# Substitutions in a minibinder against a transposase IS200-like protein

The target was a transposase IS200-like domain-containing protein from Brumimicrobium.

Target sequence: MDNLDQVHCHAWIHCLISTKDETPSIQLHFKEELHELIQATFSSMGSTVRIINSSPTHLNCLFNLNPSKSVQEIIDKVRDVSSQFINSKTGVDKQSIWEEDFSCISVDATNIEEVYSFIRDQEIRNLQNNNISEFSQFLEVHGVDLEAAE

Starting binder sequence: MTEQAREDQEFLVKLFKYITKNPEAVEKLSGGTKFMMRKYIRMALAGAVELDPEERALGQAALAILEAQ

Predicted complex (target, then binder):
């Protein structure tokens, strides 16, 4: 039994993970299976996923952080497992699917539903966002108001 | 310039302005987010988008702020 069953910690993290070189590696025909695998991987590391969604080039996850692990450890495992899955579906020989860098922000309790809706609506927002556009929207949902800085 | 390149340039200039005007708010952002900000600013300064001299100076100032934190 994992000692974490006795810890009442509610640290929510929003992570944005991009495919390498903006390659559209996340294909519609396996997207749901991929999301299920990623959710199971988070669970195996003691983290509960509130929502996961993706476009062909970007993955957004909102998850409860396992207090005994770093975000880096969790995302490394998620990227490793998902890369193997994607490579098996596409026949690509074991190349890196994901950019090494990723964005993450802790989410205040008052912002959880807005972040949830942001992730839920990813397909409506844009299936064709490049890395810069997606990062811009990620910043905006977390209160970095680029328009006010004008 | 393509439409996408123009949008990217506009975002990056807004980001430069935000960082220079709000260094304390930026300091509170996660290390991962600040790392990505530095990455995109460095790409812009290396020529990934067109910047005039004033915009370039602003980007250099924004990067210096992030690197000092």
């Amino acid at each position: 039994m994992d000692n974490l069953d006795q810890v009442h910690c509610h640290a929510w993290i929003h992570c944005l993970i991009s495919t390498k070189d903006e390659t559209p590696s996340i294909q519609l025909h396996f997207k749901e299976e991929l999301h299920e695998l990623i959710q199971a991987t988070f669970s195996s590391m003691g983290s509960t996923v509130r929502i996961i969604n993706s476009s062909p080039t970007h993955l957004n996850c909102l998850f409860n952080l396992n207090p005994s692990k770093s975000v880096q450890e969790i995302i490394d495992k998620v990227r490793d497992v998902s890369s193997q899955f994607i490579n098996s579906k596409t026949g690509v020989d074991k190349q890196s699917i994901w950019e090494e860098d990723f964005s993450c922000i802790s989410v205040d309790a008052t912002n959880i539903e807005e972040v949830y809706s942001f992730i839920r609506d990813q397909e409506i927002r844009n299936l064709q966002n490049n890395n810069i556009s997606e990062f811009s929207q990620f910043l905006e949902v977390h209160g970095v108001d680029l328009e006010a800085a004008e | 310039m393509t439409e996408q390149a123009r949008e990217d340039q506009e975002f990056l200039v807004k980001l430069f302005k935000y960082i220079t005007k709000n260094p304390e708010a930026v300091e509170k952002l996660s290390g991962g987010t600040k790392f990505m900000m530095r990455k995109y600013i460095r790409m812009a300064l290396a020529g990934a988008v067109e910047l005039d001299p004033e915009e370039r100076a602003l980007g250099q100032a924004a990067l210096a702020i992030l690197e000092a934190q």

Every structure and binding outcome here was predicted by computation, and none was measured in an experiment.

## Phe11 to Leu

The first trial changed binder Phe11 to Leu and was predicted to improve binding. From the first helix, Phe11 had touched target Ile132, Phe135, Ser136, Leu139 and Leu146. Leucine gave up Phe135 and Leu139, but binder Leu12 now reached target Ile132, and binder Leu15 reached Phe135 and Leu146. The smaller side chain may have let its neighbours settle against this hydrophobic patch. The variant became the running best.

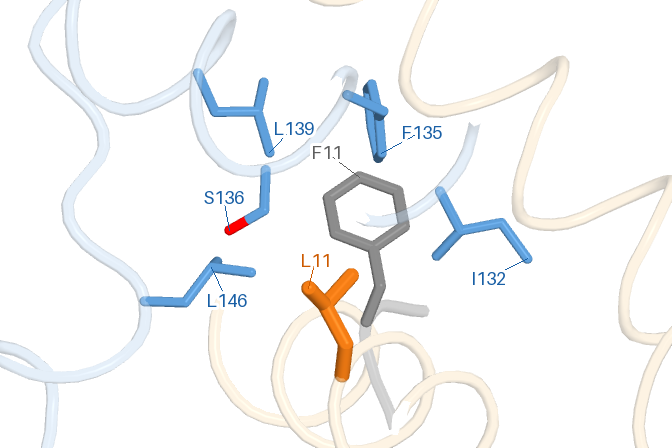
Phe11 to Leu, with the old side chain gray, the new one orange, and target Ile132, Phe135, Ser136, Leu139 and Leu146 blue. Only one of the repeated predictions is pictured each time, with dashes for its possible hydrogen bonds; the text goes by what most predictions agree on, which may be fewer bonds.

## Tyr40 to Lys

Predicted binding was reduced by changing Tyr40 to Lys in the binder's third helix. Tyrosine had rested against target Ile132 and Phe135. Lysine kept Phe135 and formed a salt bridge with target Asp101 and a hydrogen bond with Ser103. However, the binder shifted, and its Asp8 and Leu11 left Ile132, losses that perhaps outweighed the polar gains.

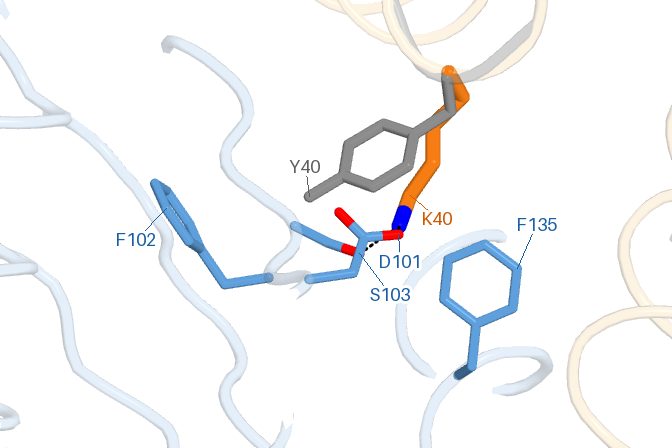
Tyr40 to Lys near target Asp101, Ser103 and Phe135, with the old binder overlaid on the new pose.

## Lys39 to Glu

Changing binder Lys39 to Glu was predicted to impair binding severely. This third-helix lysine had only grazed target Ser18, Glu22 and His58, yet the variant could not be placed reliably on the target. Repulsion between the new negative charge and Glu22 was one plausible cause.

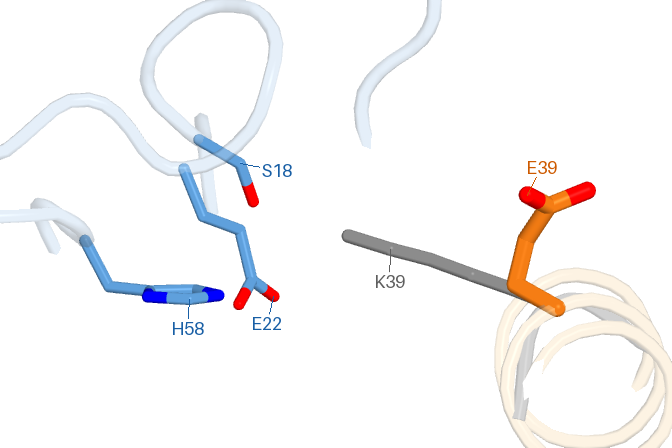
Lys39 to Glu, overlaid on the earlier pose beside target Ser18, Glu22 and His58.

## Gly32 to Val

With Gly32 to Val, also in the third helix, predicted binding was greatly reduced. Glycine had lain just within reach of target strand residues Ser103, Cys104 and Ile105. No dependable bound arrangement emerged for valine, suggesting that there was too little room for a side chain.

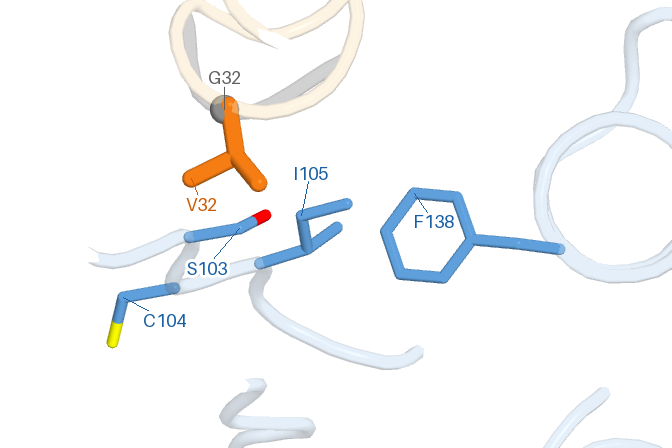
Gly32 to Val, overlaid on the earlier pose beside target Ser103, Cys104, Ile105 and Phe138.

## Leu11 to Lys

The binder substitution Leu11 to Lys reduced predicted binding. Lysine stayed against target Ile132 and hydrogen-bonded to Ser133, but left Ser136 and Leu146. Binder Leu15 also lost target Phe135 and Leu146. A charged side chain apparently suited this largely nonpolar surface less well, and Leu11 stayed.

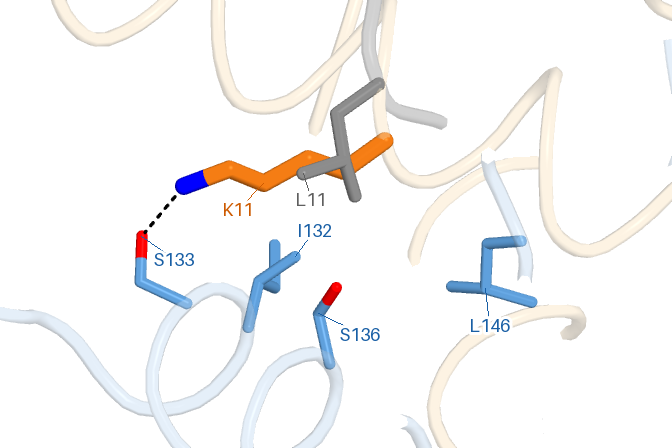
Leu11 to Lys with target Ile132, Ser133, Ser136 and Leu146.

## Asn22 to Gln

In a binder loop, Asn22 to Gln was predicted to improve binding and entered the running best. Asparagine had brushed target Ala149, whereas glutamine made no lasting contact, and binder Leu11 lost target Ile132. The contacts did not explain the gain.

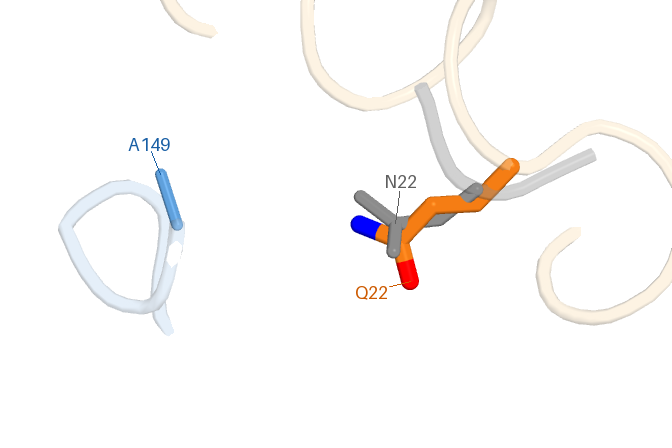
Asn22 to Gln beside target Ala149.

## Leu29 to Phe, Phe35 to Ile, Met36 to Gln and Tyr40 to Ile

This trial combined Leu29 to Phe, Phe35 to Ile, Met36 to Gln and Tyr40 to Ile, and predicted binding was sharply reduced. Binder Leu29 had touched target Val144, while the other three had covered target Leu16, Asp101 through Ser103, Ile132, Phe135 and Phe138. The variant had no convincing placement. Putting polar glutamine among hydrophobic residues may have contributed, but no substitution was isolated.

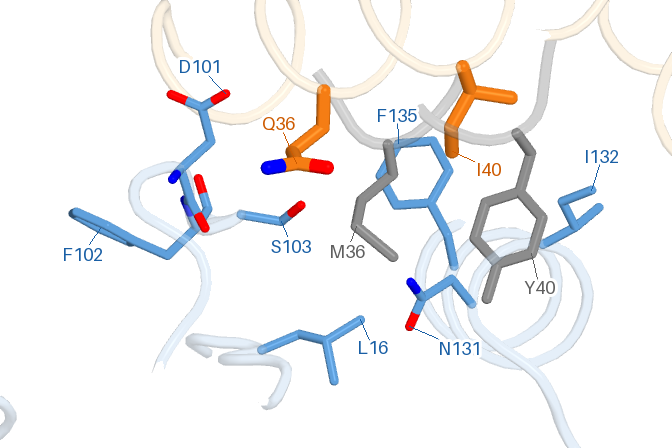
Met36 to Gln and Tyr40 to Ile near target Leu16, Ser103, Ile132 and Phe135.

## Leu11 to Met

Changing binder Leu11 to Met was predicted to impair binding. Methionine retained target Ser136 and Leu146 and added Ile132 and Phe135. Elsewhere, binder Phe35 lost target Ser103, and binder Lys39 lost a hydrogen bond to target Ser18. The local gain may have come at the third helix's expense, and the running best kept leucine.

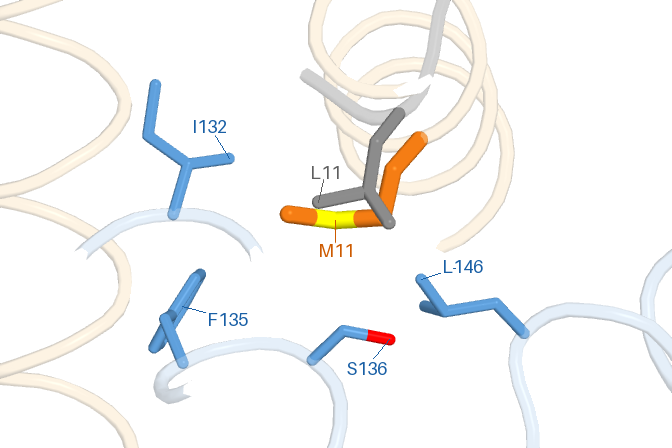
Leu11 to Met with target Ile132, Phe135, Ser136 and Leu146.

## Thr33 to Ile

Predicted binding was improved by Thr33 to Ile in the binder's third helix. Threonine had only skimmed target Ile105, Leu139, His142 and Val144, while isoleucine nestled against Ile105, His142 and Val144. Trading a hydroxyl for more hydrocarbon probably filled this mostly nonpolar site better. The substitution was carried forward.

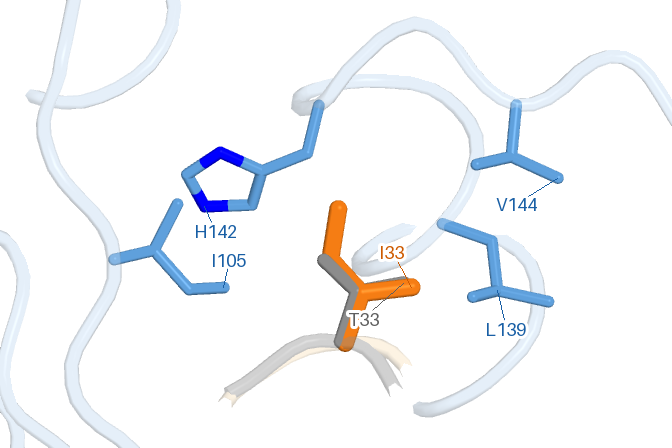
Thr33 to Ile among target Ile105, Leu139, His142 and Val144.

## Leu11 to Met, Leu15 to Val, Gln22 to Leu and Tyr40 to His

Together, Leu11 to Met, Leu15 to Val, Gln22 to Leu and Tyr40 to His were predicted to improve binding, and all joined the running best. Binder Leu22 lay against target Ala148 and Ala149, where glutamine had scarcely made contact, and binder Val15 preserved the packing against target Phe135 and Leu146. Binder Met11 lost target Leu146, and binder His40 lost target Ile132. The new hydrophobic loop contact may have helped, but credit belonged to the combination, especially since Met11 alone had been unfavorable.

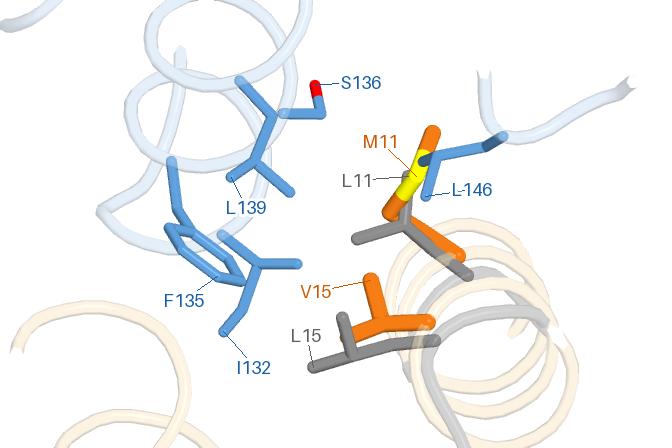
Leu11 to Met and Leu15 to Val with target Ile132, Phe135, Ser136 and Leu146.

## Lys39 to Arg

The binder substitution Lys39 to Arg reduced predicted binding. Arginine exchanged lysine's hydrogen bond to target Ser18 for a salt bridge with Glu22 and a hydrogen bond to His58. Those seemingly favorable contacts left the decline unexplained, although keeping the positive charge cost less than reversing it had.

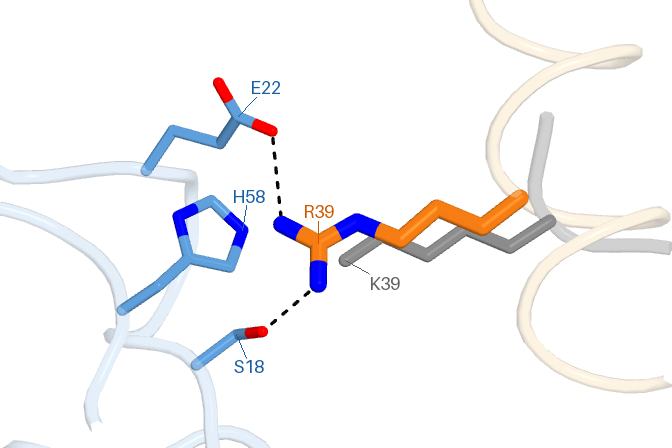
Lys39 to Arg beside target Ser18, Glu22 and His58.

## Ile33 to Phe

Changing binder Ile33 to Phe was predicted to impair binding greatly. The ring kept target Ile105 and His142 and also reached Phe138, Leu139 and Val144. Meanwhile, binder Ser30 lost Ile105, and both Phe35 and the Gly32 backbone lost target Ser103. The extra bulk seemed to lever the binder away from the target strand.

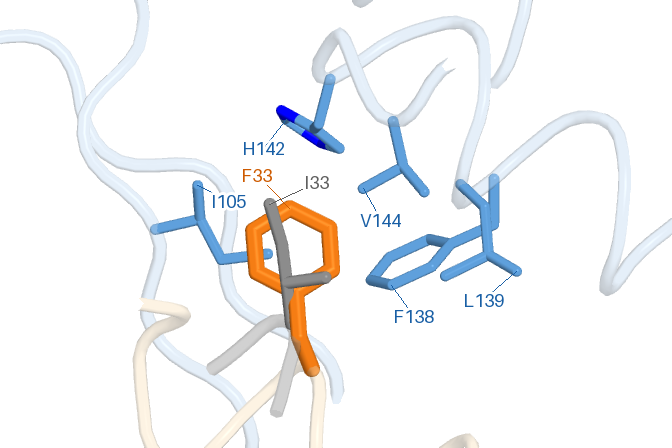
Ile33 to Phe among target Ile105, Phe138, Leu139, His142 and Val144.

## Gly32 to Ser

Predicted binding was strongly reduced by the binder substitution Gly32 to Ser. Glycine's backbone hydrogen bond to target Ser103 gave way to a bond from serine to the backbone of target Cys104, and binder Phe35 lost target Phe102 and Ser103. As with valine, a side chain here probably hindered the helix's close approach.

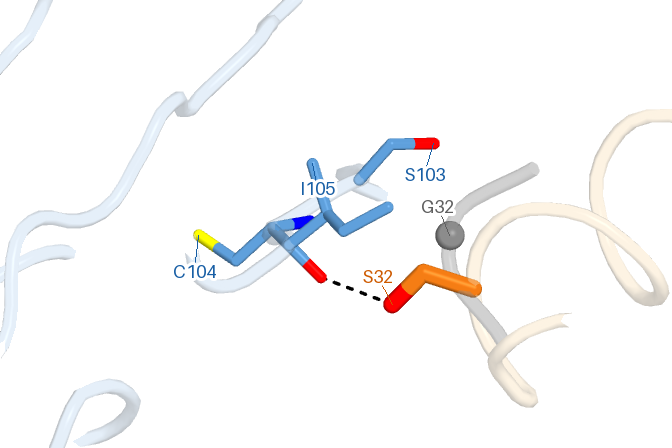
Gly32 to Ser beside target Ser103, Cys104 and Ile105.

## Leu22 to Tyr, Gly32 to Ala, Phe35 to Tyr and Met36 to Lys

A trial of Leu22 to Tyr, Gly32 to Ala, Phe35 to Tyr and Met36 to Lys was predicted to impair binding severely. No reliable complex emerged. Binder Met36 had sat against target Ser103, Phe135 and Phe138, a potentially costly place to bury a charge. Losing Gly32 was another likely factor, though the effects could not be separated.

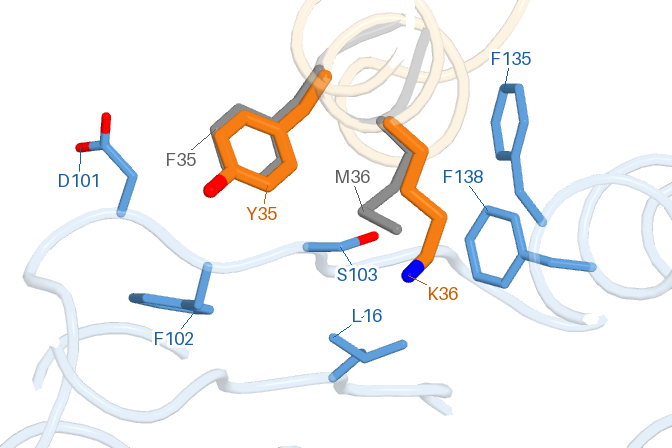
Met36 to Lys and Phe35 to Tyr, overlaid on the earlier pose near target Asp101, Phe102, Ser103, Phe135 and Phe138.

## Asp8 to Lys, Tyr18 to Phe, Ser30 to Gln and Gly32 to Arg

Combining Asp8 to Lys, Tyr18 to Phe, Ser30 to Gln and Gly32 to Arg greatly reduced predicted binding. The binder shifted, and its position 8 lost a hydrogen bond to target Asn130 and contact with Ile132. Binder Gln30 and Arg32 met target Asp108 and Ser106 instead of Ile105 and Ser103, while binder Phe18 kept tyrosine's partners. Replacing glycine may again have mattered, but this trial could not establish that.

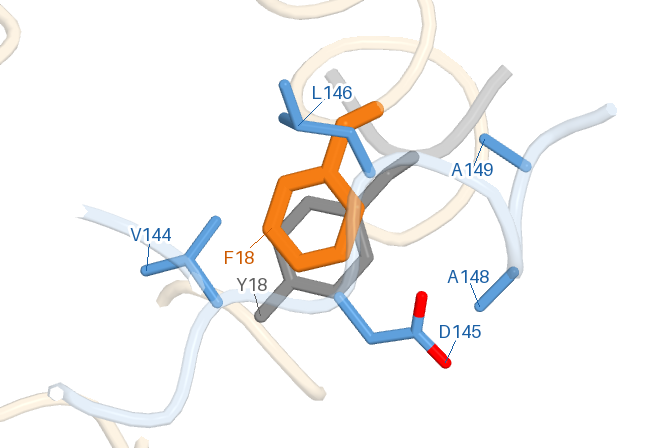
Tyr18 to Phe with target Val144, Asp145, Leu146 and Ala149.

## Val15 to Phe

In the binder's first helix, Val15 to Phe was predicted to impair binding substantially. The ring added target Ile132 and Leu139 to valine's partners, Phe135 and Leu146. However, binder Lys21 lost its hydrogen bond to the target Ala149 backbone, and binder Ser30 left target Ile105. A site that had accommodated leucine and valine was perhaps overfilled.

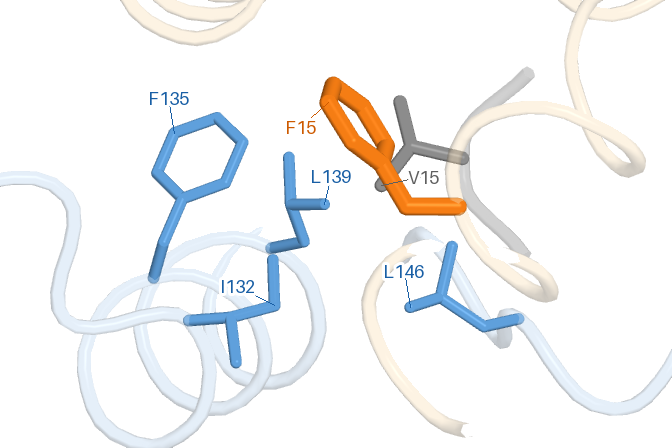
Val15 to Phe among target Ile132, Phe135, Leu139 and Leu146.

## The overall best design

The best design carried Phe11 to Met, Leu15 to Val, Asn22 to Leu, Thr33 to Ile and Tyr40 to His. Its predicted binding was greatly improved over the start, and its interface was modelled with confidence.

Final binder sequence: MTEQAREDQEMLVKVFKYITKLPEAVEKLSGGIKFMMRKHIRMALAGAVELDPEERALGQAALAILEAQ

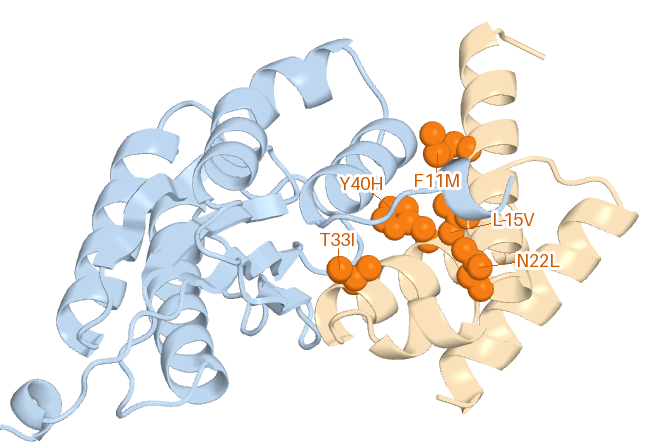
The final complex, with the target pale blue, the binder pale orange, and side chains that differ from the start as orange spheres.

## What the target wanted from a binder

The predictions favored moderately sized hydrophobic side chains at binder positions 11 and 15, facing the target patch around Ile132, Phe135 and Leu146, and isoleucine at 33, against target Ile105 and His142. They strongly favored glycine at binder position 32, beside target Ser103, and preferred lysine at 39, near target Ser18.

In the best design, binder Phe35, Met36, Met37 and His40 covered the target surface from Phe102 across to Phe135 and Leu139. Binder Tyr18, Leu22 and Leu29 lay along the target's C-terminal stretch. Binder Asp8, Lys14 and Lys21 supplied polar links to target Asn130, Glu147 and the Ala149 backbone, respectively, though none of these three was tested alone.

The predictions argued against any side chain at binder position 32, phenylalanine at 11, 15 or 33, lysine at 11 or 40, and glutamate or arginine at 39. Added local contacts often came with losses elsewhere, so the favored side chains appeared to be those that filled their sites while leaving both contacting helices seated.